The binder, an antibody Fv, covered a surface of bacterial D-ribose pyranase made largely of loops, together with parts of the neighboring helices and strands. The loops offered prolines and exposed backbone, while the helices presented mostly lysines and glutamates.

Target sequence: MRKTSLLNSNISSVISKMGHTDMLAIGDCGLPIPKETERIDLALIKGVPGFIETLKAILEELQVEEVLIAKETEKVSPELFTEIKEIIKDTKITFISHEELKKELKDCKAVVRTGEQTPYANIILKSGVVF

Starting Fv: VH: EVQLVESGAEVKKPGSSVKVSCKASGDSLYNVPVSWVRQAPGQGLEWMGGIKLLYDMENYAQKFQGRVTITADESTSTAYMELSSLRSEDTAVYYCARSSSEDDDSSDYYDGMGVWGQGTTVTVSS VL: QSALTQPASVSGSLGQSVTISCTGSSSDPDLMDVVSWYQQHPGKAPNLMIYNDIRISGVSNRFSGSKSGNTASLTISGLQAEDEADYYCSSKLGLLQTVFGGGTKLTVL

Structure prediction before any mutation:
């Protein structure tokens, strides 16, 4: 496990407190985030940081057993979805609608907002066993 | 509390273009989709296209691809729809519509066209 | 020809219930994923009544939406004279992609 890549202390703090099956979301710049859910807003300018680079950095710290992805992500943004699959490899994918994904955000420990402008660039990461 | 006010009625000749404006008050057009929908006399609703400035994205219905251009100006909270190469069958009422904003007191978000302009009548006659 | 099919007209008596159907093409399994319902009175802009499974704030609970297989339905109970209008279903196929049904004229007898 590489511990030096992720520099954001707020994300690291959330990850360190996550137990088995707790959830962390990563979203594009337009994902509505429930006000009761912790918002970790990384968006600096349009496109920065990107969704994929943010996902890679978080997955160096977080052991994930399952991800939730909107079926619209595969249908509307297939190139992004292909990149996600290459990163998460054999991790279980559960497809839900984007409307269902928005409802699930209230049960996440936090939502990390990126500057990503690709539609439906959102993922919910469910924590596995952390050592 | 959000209102959309469209520009006035227009009479156009075939082959010309029309540009309809849609000014928002009470909220920004930046982070929500804005759509253009038309309705010919006695006919149903027809989605023409939409824009979302936050994503730098626009999209058009296939029927209108190449004839319609949708833009928006965040600084004036105004969206525009320009339809070129007008024909008599383009005679219609043209609506702008935006998705609803986030609800302050609820986690229920929706993208339906919740706010509509009053409609702009465009008449194309020779 | 719309990908969403609605009956051209329906009618019902005051105080009764009426259901308006919206049937999608079987060639796109996702067409009915996000369906909305709009009411339009003559000479007025459409009014959003239901977005997917959410009834819009201020809309009477006499209006309800449901979905089964490839068909969405709008049910209006306790029918009132002011419910006489045109009703449209729509499908959201993507962020900036919407299609409307052909519309249904509701007549209140």
């Amino acid at each position: 496990m590489r511990k030096t890549s992720l520099l954001n202390s707020n994300i690291s703090s959330v990850i360190s407190k996550m137990g088995h099956t707790d959830m962390l979301a990563i979203g594009d710049c337009g994902l509505p985030i429930p006000k009761e859910t912790e918002r970790i807003d990384l968006a600096l300018i349009k496109g920065v940081p990107g969704f994929i680079e943010t996902l890679k950095a978080i997955l160096e710290e977080l052991q994930v057993e399952e991800v939730l992805i909107a079926k619209e992500t595969e249908k509307v943004s297939p190139e992004l979805f292909t990149e996600i699959k290459e990163i998460i490899k054999d991790t279980k994918i559960t497809f839900i609608s984007h409307e269902e994904l928005k409802k699930e955000l209230k049960d996440c420990k936090a939502v990390v907002r990126t500057g990503e402008q690709t539609p439906y660039a959102n993922i919910i990461l469910k924590s596995g066993v952390v050592f | 509390e959000v209102q959309l006010v469209e520009s006035g009625a227009e009479v156009k000749k075939p082959g010309s273009s029309v540009k309809v404006s849609c000014k928002a008050s009470g909220d920004s057009l930046y982070n929500v989709p804005v759509s253009w929908v038309r309705q010919a006399p006695g006919q149903g609703l027809e989605w023409m296209g939409g824009i979302k400035l936050l994503y730098d994205m626009e999209n058009y219905a296939q029927k209108f691809q190449g004839r319609v251009t949708i833009t928006a100006d965040e600084s004036t909270s105004t969206a525009y729809m320009e339809l070129s190469s007008l024909r008599s069958e383009d005679t219609a009422v043209y609506y702008c519509a935006r998705s609803s904003s986030e609800d302050d007191d609820s986690s229920d978000y929706y993208d339906g066209m919740g706010v509509w302009g009053q409609g702009t009548t465009v008449t194309v006659s020779s | 020809q719309s990908a969403l099919t609605q009956p051209a007209s329906v009618s019902g008596s005051l105080g009764q219930s009426v259901t308006i159907s919206c049937t999608g093409s079987s060639s796109d399994p996702d067409l009915m994923d996000v369906v909305s319902w709009y009411q339009q009175h003559p000479g007025k802009a459409p009014n959003l009544m239901i977005y997917n499974d959410i009834r819009i704030s201020g809309v009477s609970n006499r209006f309800s939406g449901s979905k089964s297989g490839n068909t969405a339905s709008l049910t209006i109970s306790g029918l009132q004279a002011e419910d006489e209008a045109d009703y449209y279903c729509s499908s959201k196929l993507g962020l900036l992609q919407t299609v409307f049904g052909g519309g249904t004229k509701l007549t209140v007898l």

Nothing here was measured: both the structures and the outcomes came from computational prediction. Binder residues carry a VH or VL prefix, and unprefixed residues belong to the target. Numbering runs sequentially along each chain rather than by an antibody scheme. Each mutant was made from and compared with the parent sequence, meaning the best design up to that point.

## Mutant 1: VH L54V and VH D56G

In CDR-H2, VH L54 rested against C29 and made a backbone hydrogen bond to Q117, while VH D56 formed a salt bridge with K46 and also bonded to Q117. The double swap ranked about level with the parent sequence and was not kept. VH V54 touched C29 and G30, but VH G56 held nothing, and VH M57 left P119. The two swaps may have offset each other.

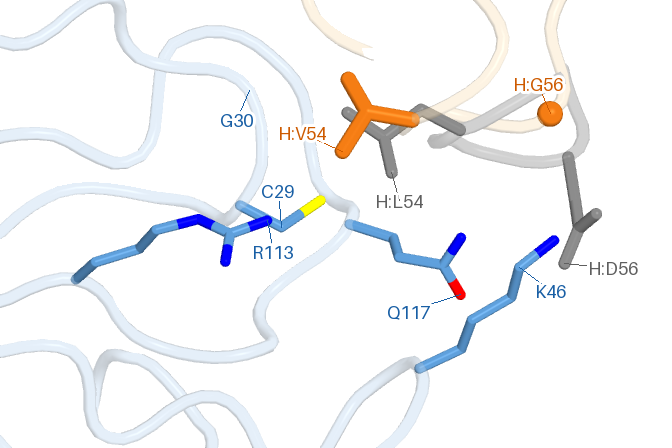
VH L54V and VH D56G near C29, G30, K46 and Q117, with old side chains gray, new ones orange and target residues blue. Here and below, any dashes link polar atoms that lie close in one sampled model; the description keeps to bonds found in a majority of the models.

## Mutant 2: VH Y30R and VH V32D

In CDR-H1, VH Y30 lay against K46, and VH V32 had no steady target contact. This mutant was predicted to bind far worse and could not be placed reliably. Arginine may have repelled K46, or aspartate may have disturbed the loop.

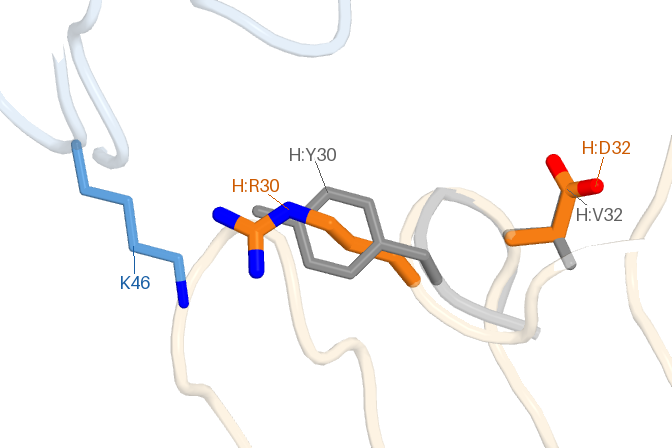
VH Y30R and VH V32D near K46, with the mutant laid onto the earlier pose.

## Mutant 3: VH S107D and VL D33K

VH S107 in CDR-H3 only grazed E36 and K106, whereas VL D33 in CDR-L1 formed a salt bridge with K71. The pair was computed to be strongly unfavorable, leaving no trustworthy pose. Reversing the charge opposite K71 was the likelier cause, although neither swap was tested alone.

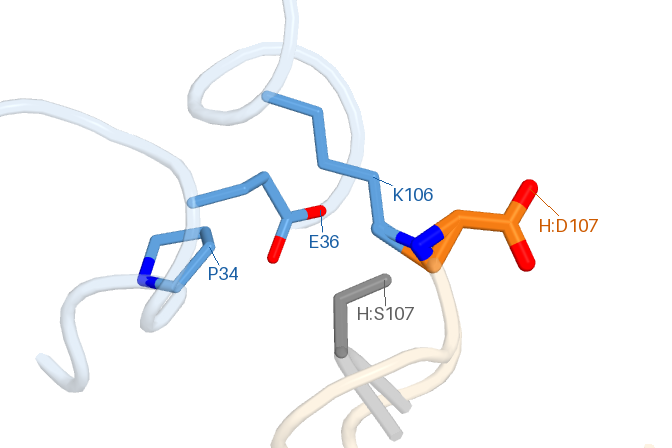
VH S107D beside P34, E36 and K106.

## Mutant 4: VH D56G

This swap removed the carboxylate that engaged K46 and Q117, leaving VH L54 in place. It ranked worse, and its binding geometry was uncertain. Losing those polar contacts probably carried a cost, which the valine in mutant 1 had apparently made up for.

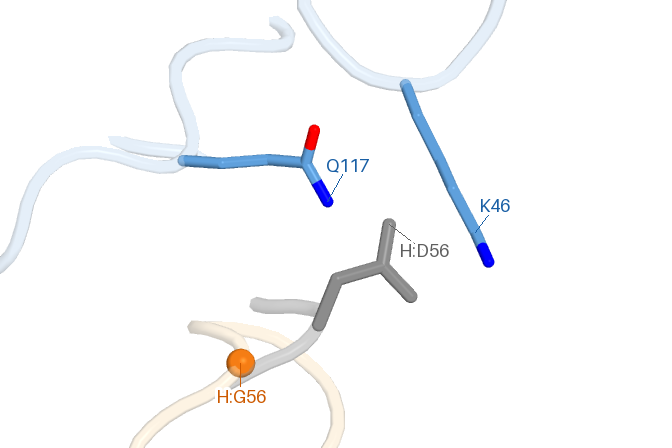
VH D56G beside K46 and Q117.

## Mutant 5: VH D56G and VH E58T

The same partner of K46 and Q117 was removed along with nearby VH E58, which had no lasting target contact. The combination was expected to hurt badly, and no reliable complex emerged. The glutamate may have supported the loop or contributed useful negative charge at a distance.

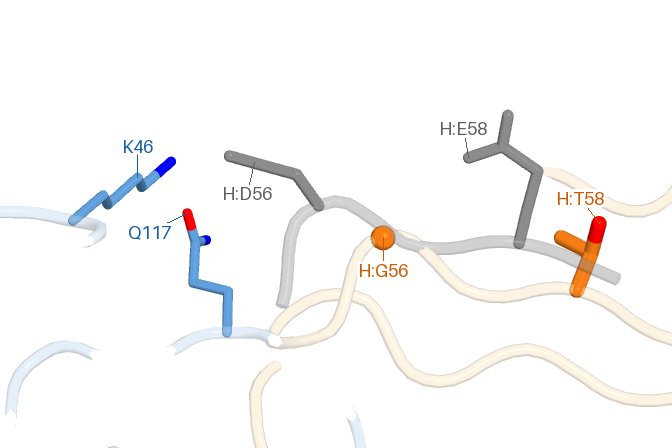
VH D56G and VH E58T with K46 and Q117.

## Mutant 6: VH E102I and VH D104Y

In CDR-H3, VH E102 had no steady partner, and VH D104 just brushed K35. Predicted binding was essentially unchanged, so the parent sequence stayed. VH Y104 made a backbone-to-backbone hydrogen bond with I33 while VH Y109 lost its bond to that residue, plausibly an even trade.

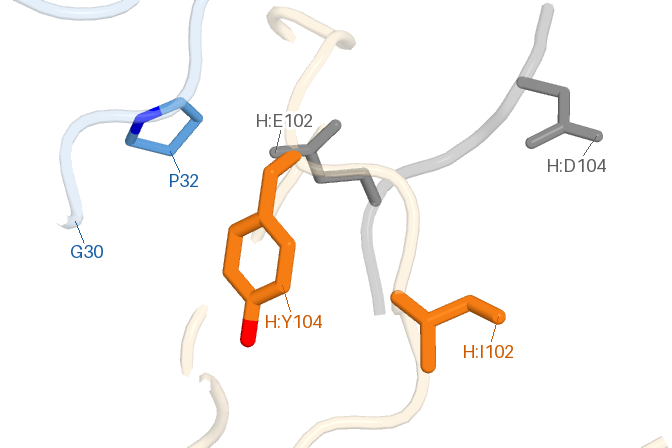
VH E102I and VH D104Y near G30 and P32, with the old binder laid onto the new pose.

## Mutant 7: VH S107D and VL G94L

VH S107 skimmed E36 and K106, and VL G94 in CDR-L3 scarcely reached Y120. The mutant ranked better and became the parent sequence. VL L94 nestled against E72, K75, V76 and Y120, while VH D107 only grazed K106. Elsewhere, VH K52 bonded to the G30 backbone and VH E102 paired with R39, although VH M57 left P119. Leucine probably filled space that glycine had left empty, but the gain belonged to the pair.

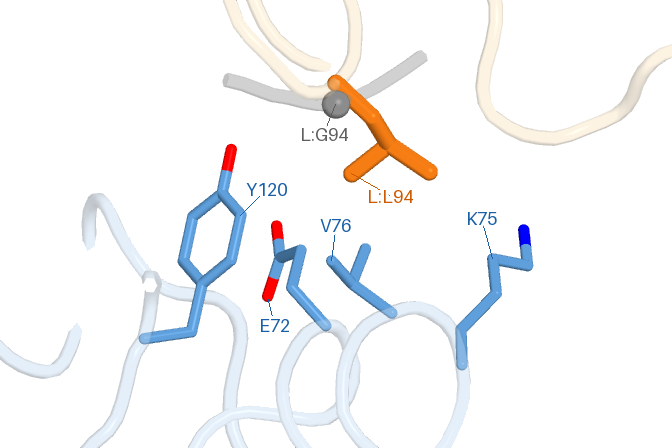
VL G94L among E72, K75, V76 and Y120.

## Mutant 8: VL D53Y

VL D53 in CDR-L2 formed a salt bridge with K103 on a target helix. Tyrosine there was computed to be unfavorable. The ring found no stable contact, and the CDR-H3 salt bridges to R39 and K35 also disappeared. This site seemed to need charge more than bulk.

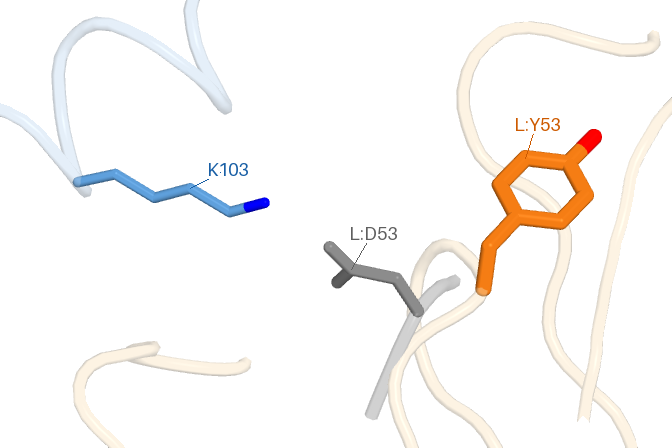
VL D53Y opposite K103.

## Mutant 9: VH L54Y

VH L54 touched C29 and bonded through its backbone to Q117. The tyrosine mutant was predicted to bind worse, even though it retained both contacts and also reached G30 and R113. CDR-H3 gained interactions with K106 but lost those with K35, so accommodating the larger ring may have strained the fit elsewhere.

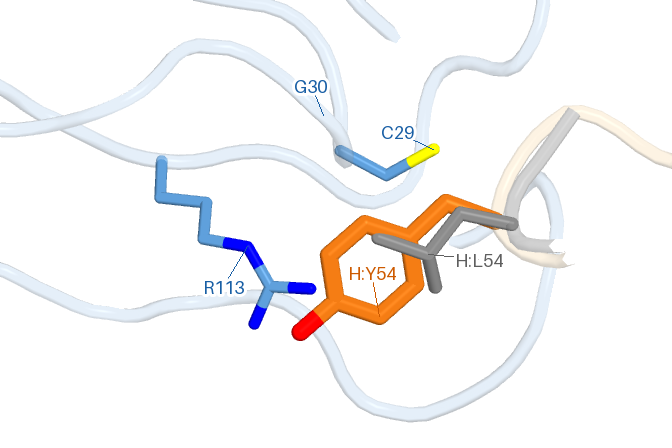
VH L54Y with C29, G30 and R113.

## Mutant 10: VH D111S

VH D111 in CDR-H3 sat near the like charge of E99 but also paired with K102. Serine ranked worse. It made no steady contact, the pose shifted, and bonds to G30, R39 and K35 were lost. The attraction to K102 had probably outweighed any repulsion from E99.

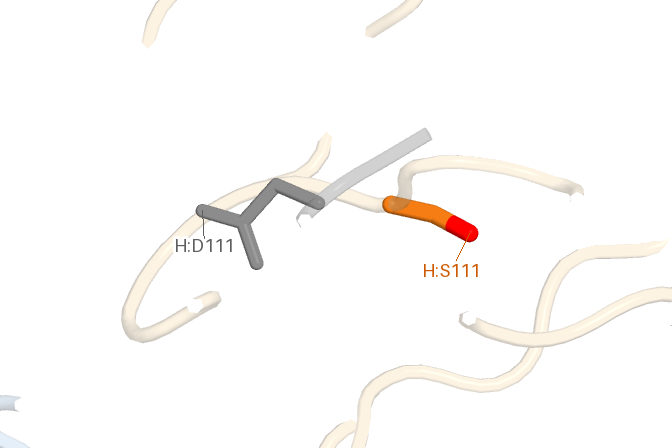
VH D111S, with the old binder laid onto the new pose and no target residue near enough to draw.

## Mutant 11: VH Y109P

The ring of VH Y109 in CDR-H3 lay against P32. Replacing it with proline was expected to hurt. Proline still met P32 and also touched K102, but VH E102 lost R39 and VH D104 lost K35. Its constrained backbone may have reshaped the loop.

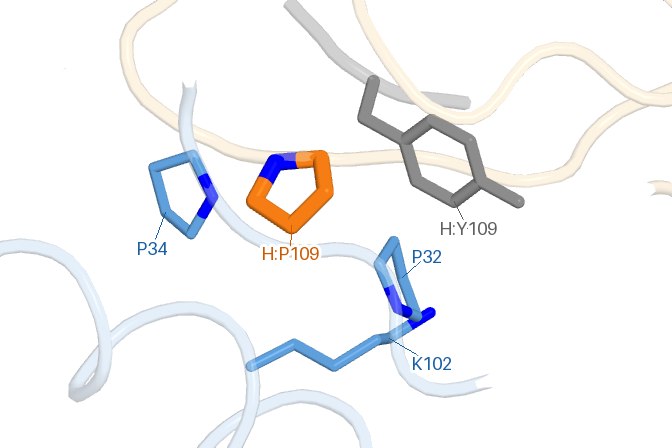
VH Y109P near P32, P34 and K102.

## Mutant 12: VH L54I

The leucine contacting C29 and Q117 was exchanged for its isomer. The swap was computed to be favorable and was carried forward. Isoleucine kept the same contacts and VH M57 regained P119, though some bonds to K35 and K46 lapsed. Taken with the valine and tyrosine results, this suggested a preference for a compact, beta-branched side chain.

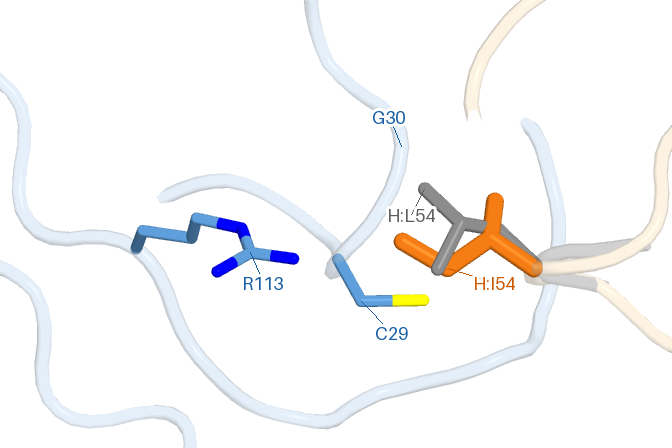
VH L54I beside C29, G30 and R113.

## Mutant 13: VH Y30E

By now, VH Y30 made only glancing contact with K46. Glutamate ranked about the same and was not adopted. It too merely brushed the lysine, forming no salt bridge, which may explain why the complementary charge added nothing.

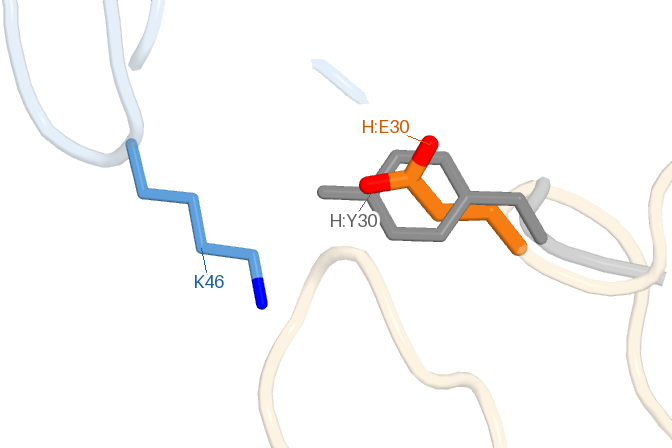
VH Y30E next to K46.

## Mutant 14: VH G114V

VH G114, near the end of CDR-H3, had no steady contact with the target. The valine mutant was predicted to bind better and became the parent sequence. Valine made no contact either, but VH E102 settled against P32, and both it and VH Y109 bonded to the I33 backbone. The effect was presumably indirect, perhaps through a stiffer loop base.

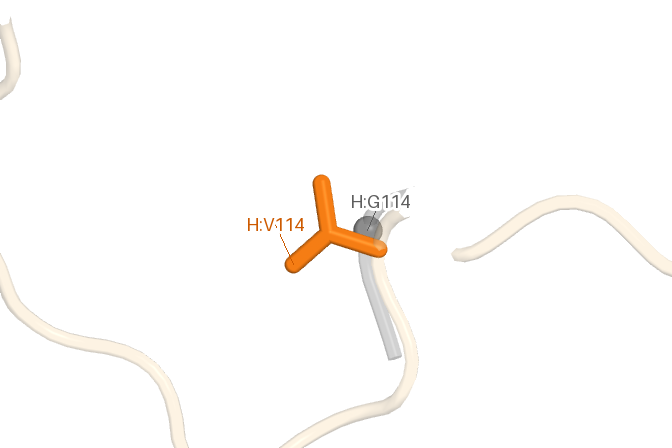
VH G114V, with no target residue close enough to show.

## Mutant 15: VL L94D

VL L94 lay among E72, K75, V76 and Y120. Aspartate was computed to be unfavorable. It kept only a faint touch on Y120, and VH Y55 and VH M57 both left P119. A short, charged group probably suited V76 and E72 poorly, supporting the idea that leucine had contributed in mutant 7.

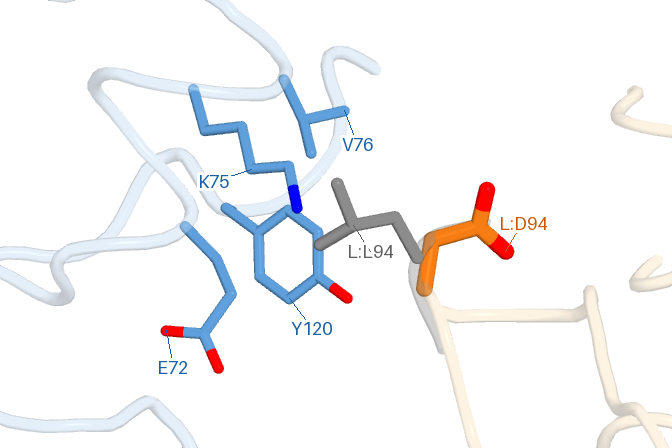
VL L94D with E72, K75, V76 and Y120.

## Mutant 16: VH D105E

VH D105 in CDR-H3 was again paired with K35 in the parent sequence. Lengthening it was expected neither to help nor to hurt, and aspartate stayed. Glutamate hardly reached K35, suggesting that this salt bridge mattered little.

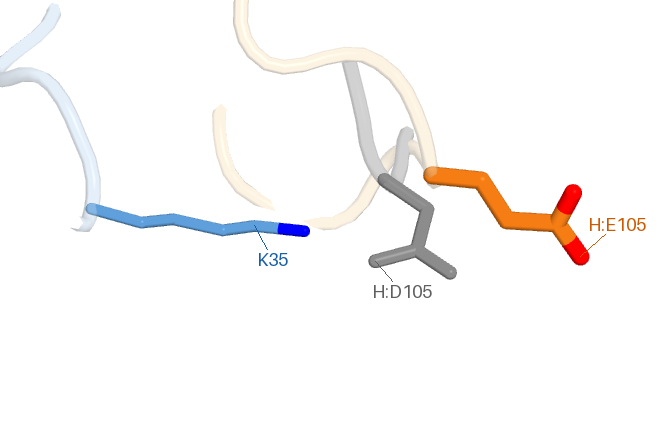
VH D105E beside K35.

## The best design and what the target wants

Mutant 14 was the overall best and ranked far better than the start. It carried VH L54I, VH S107D, VH G114V and VL G94L.

Final Fv: VH: EVQLVESGAEVKKPGSSVKVSCKASGDSLYNVPVSWVRQAPGQGLEWMGGIKLIYDMENYAQKFQGRVTITADESTSTAYMELSSLRSEDTAVYYCARSSSEDDDSDDYYDGMVVWGQGTTVTVSS VL: QSALTQPASVSGSLGQSVTISCTGSSSDPDLMDVVSWYQQHPGKAPNLMIYNDIRISGVSNRFSGSKSGNTASLTISGLQAEDEADYYCSSKLLLLQTVFGGGTKLTVL

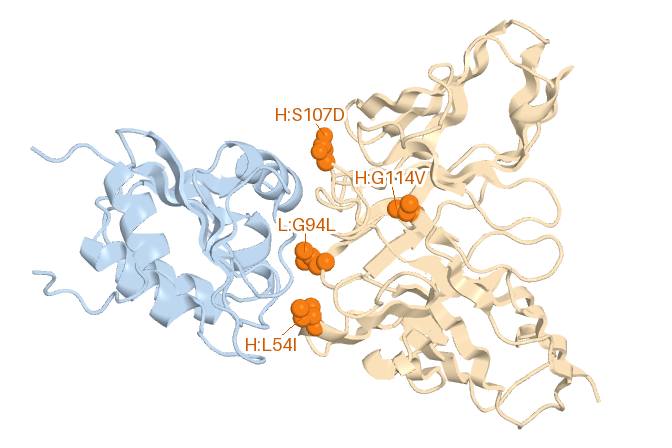
The whole final complex, with the target pale blue, the binder pale orange and side chains that differ from the start as orange spheres.

The predictions favored fitted nonpolar side chains at two sites: isoleucine at VH 54 against C29, and leucine at VL 94 against V76 and Y120. VH Y55 and VH Y109 covered the target loop from D28 to P34, and valine at VH 114 appeared to support CDR-H3 indirectly.

Around these contacts, the predictions favored acids facing lysines: VH D56 with K46, VH D111 with K102, VL D53 with K103 and, less certainly, VL D33 with K71. Glutamate at VH 30 or VH 105 made little difference.

They disfavored removing or reversing those key charges, a large ring at VH 54, aspartate at VL 94, proline at VH 109, and VH Y30R combined with VH V32D. Extra contacts alone were a poor guide, because a swap that reached more of the target could still rank worse.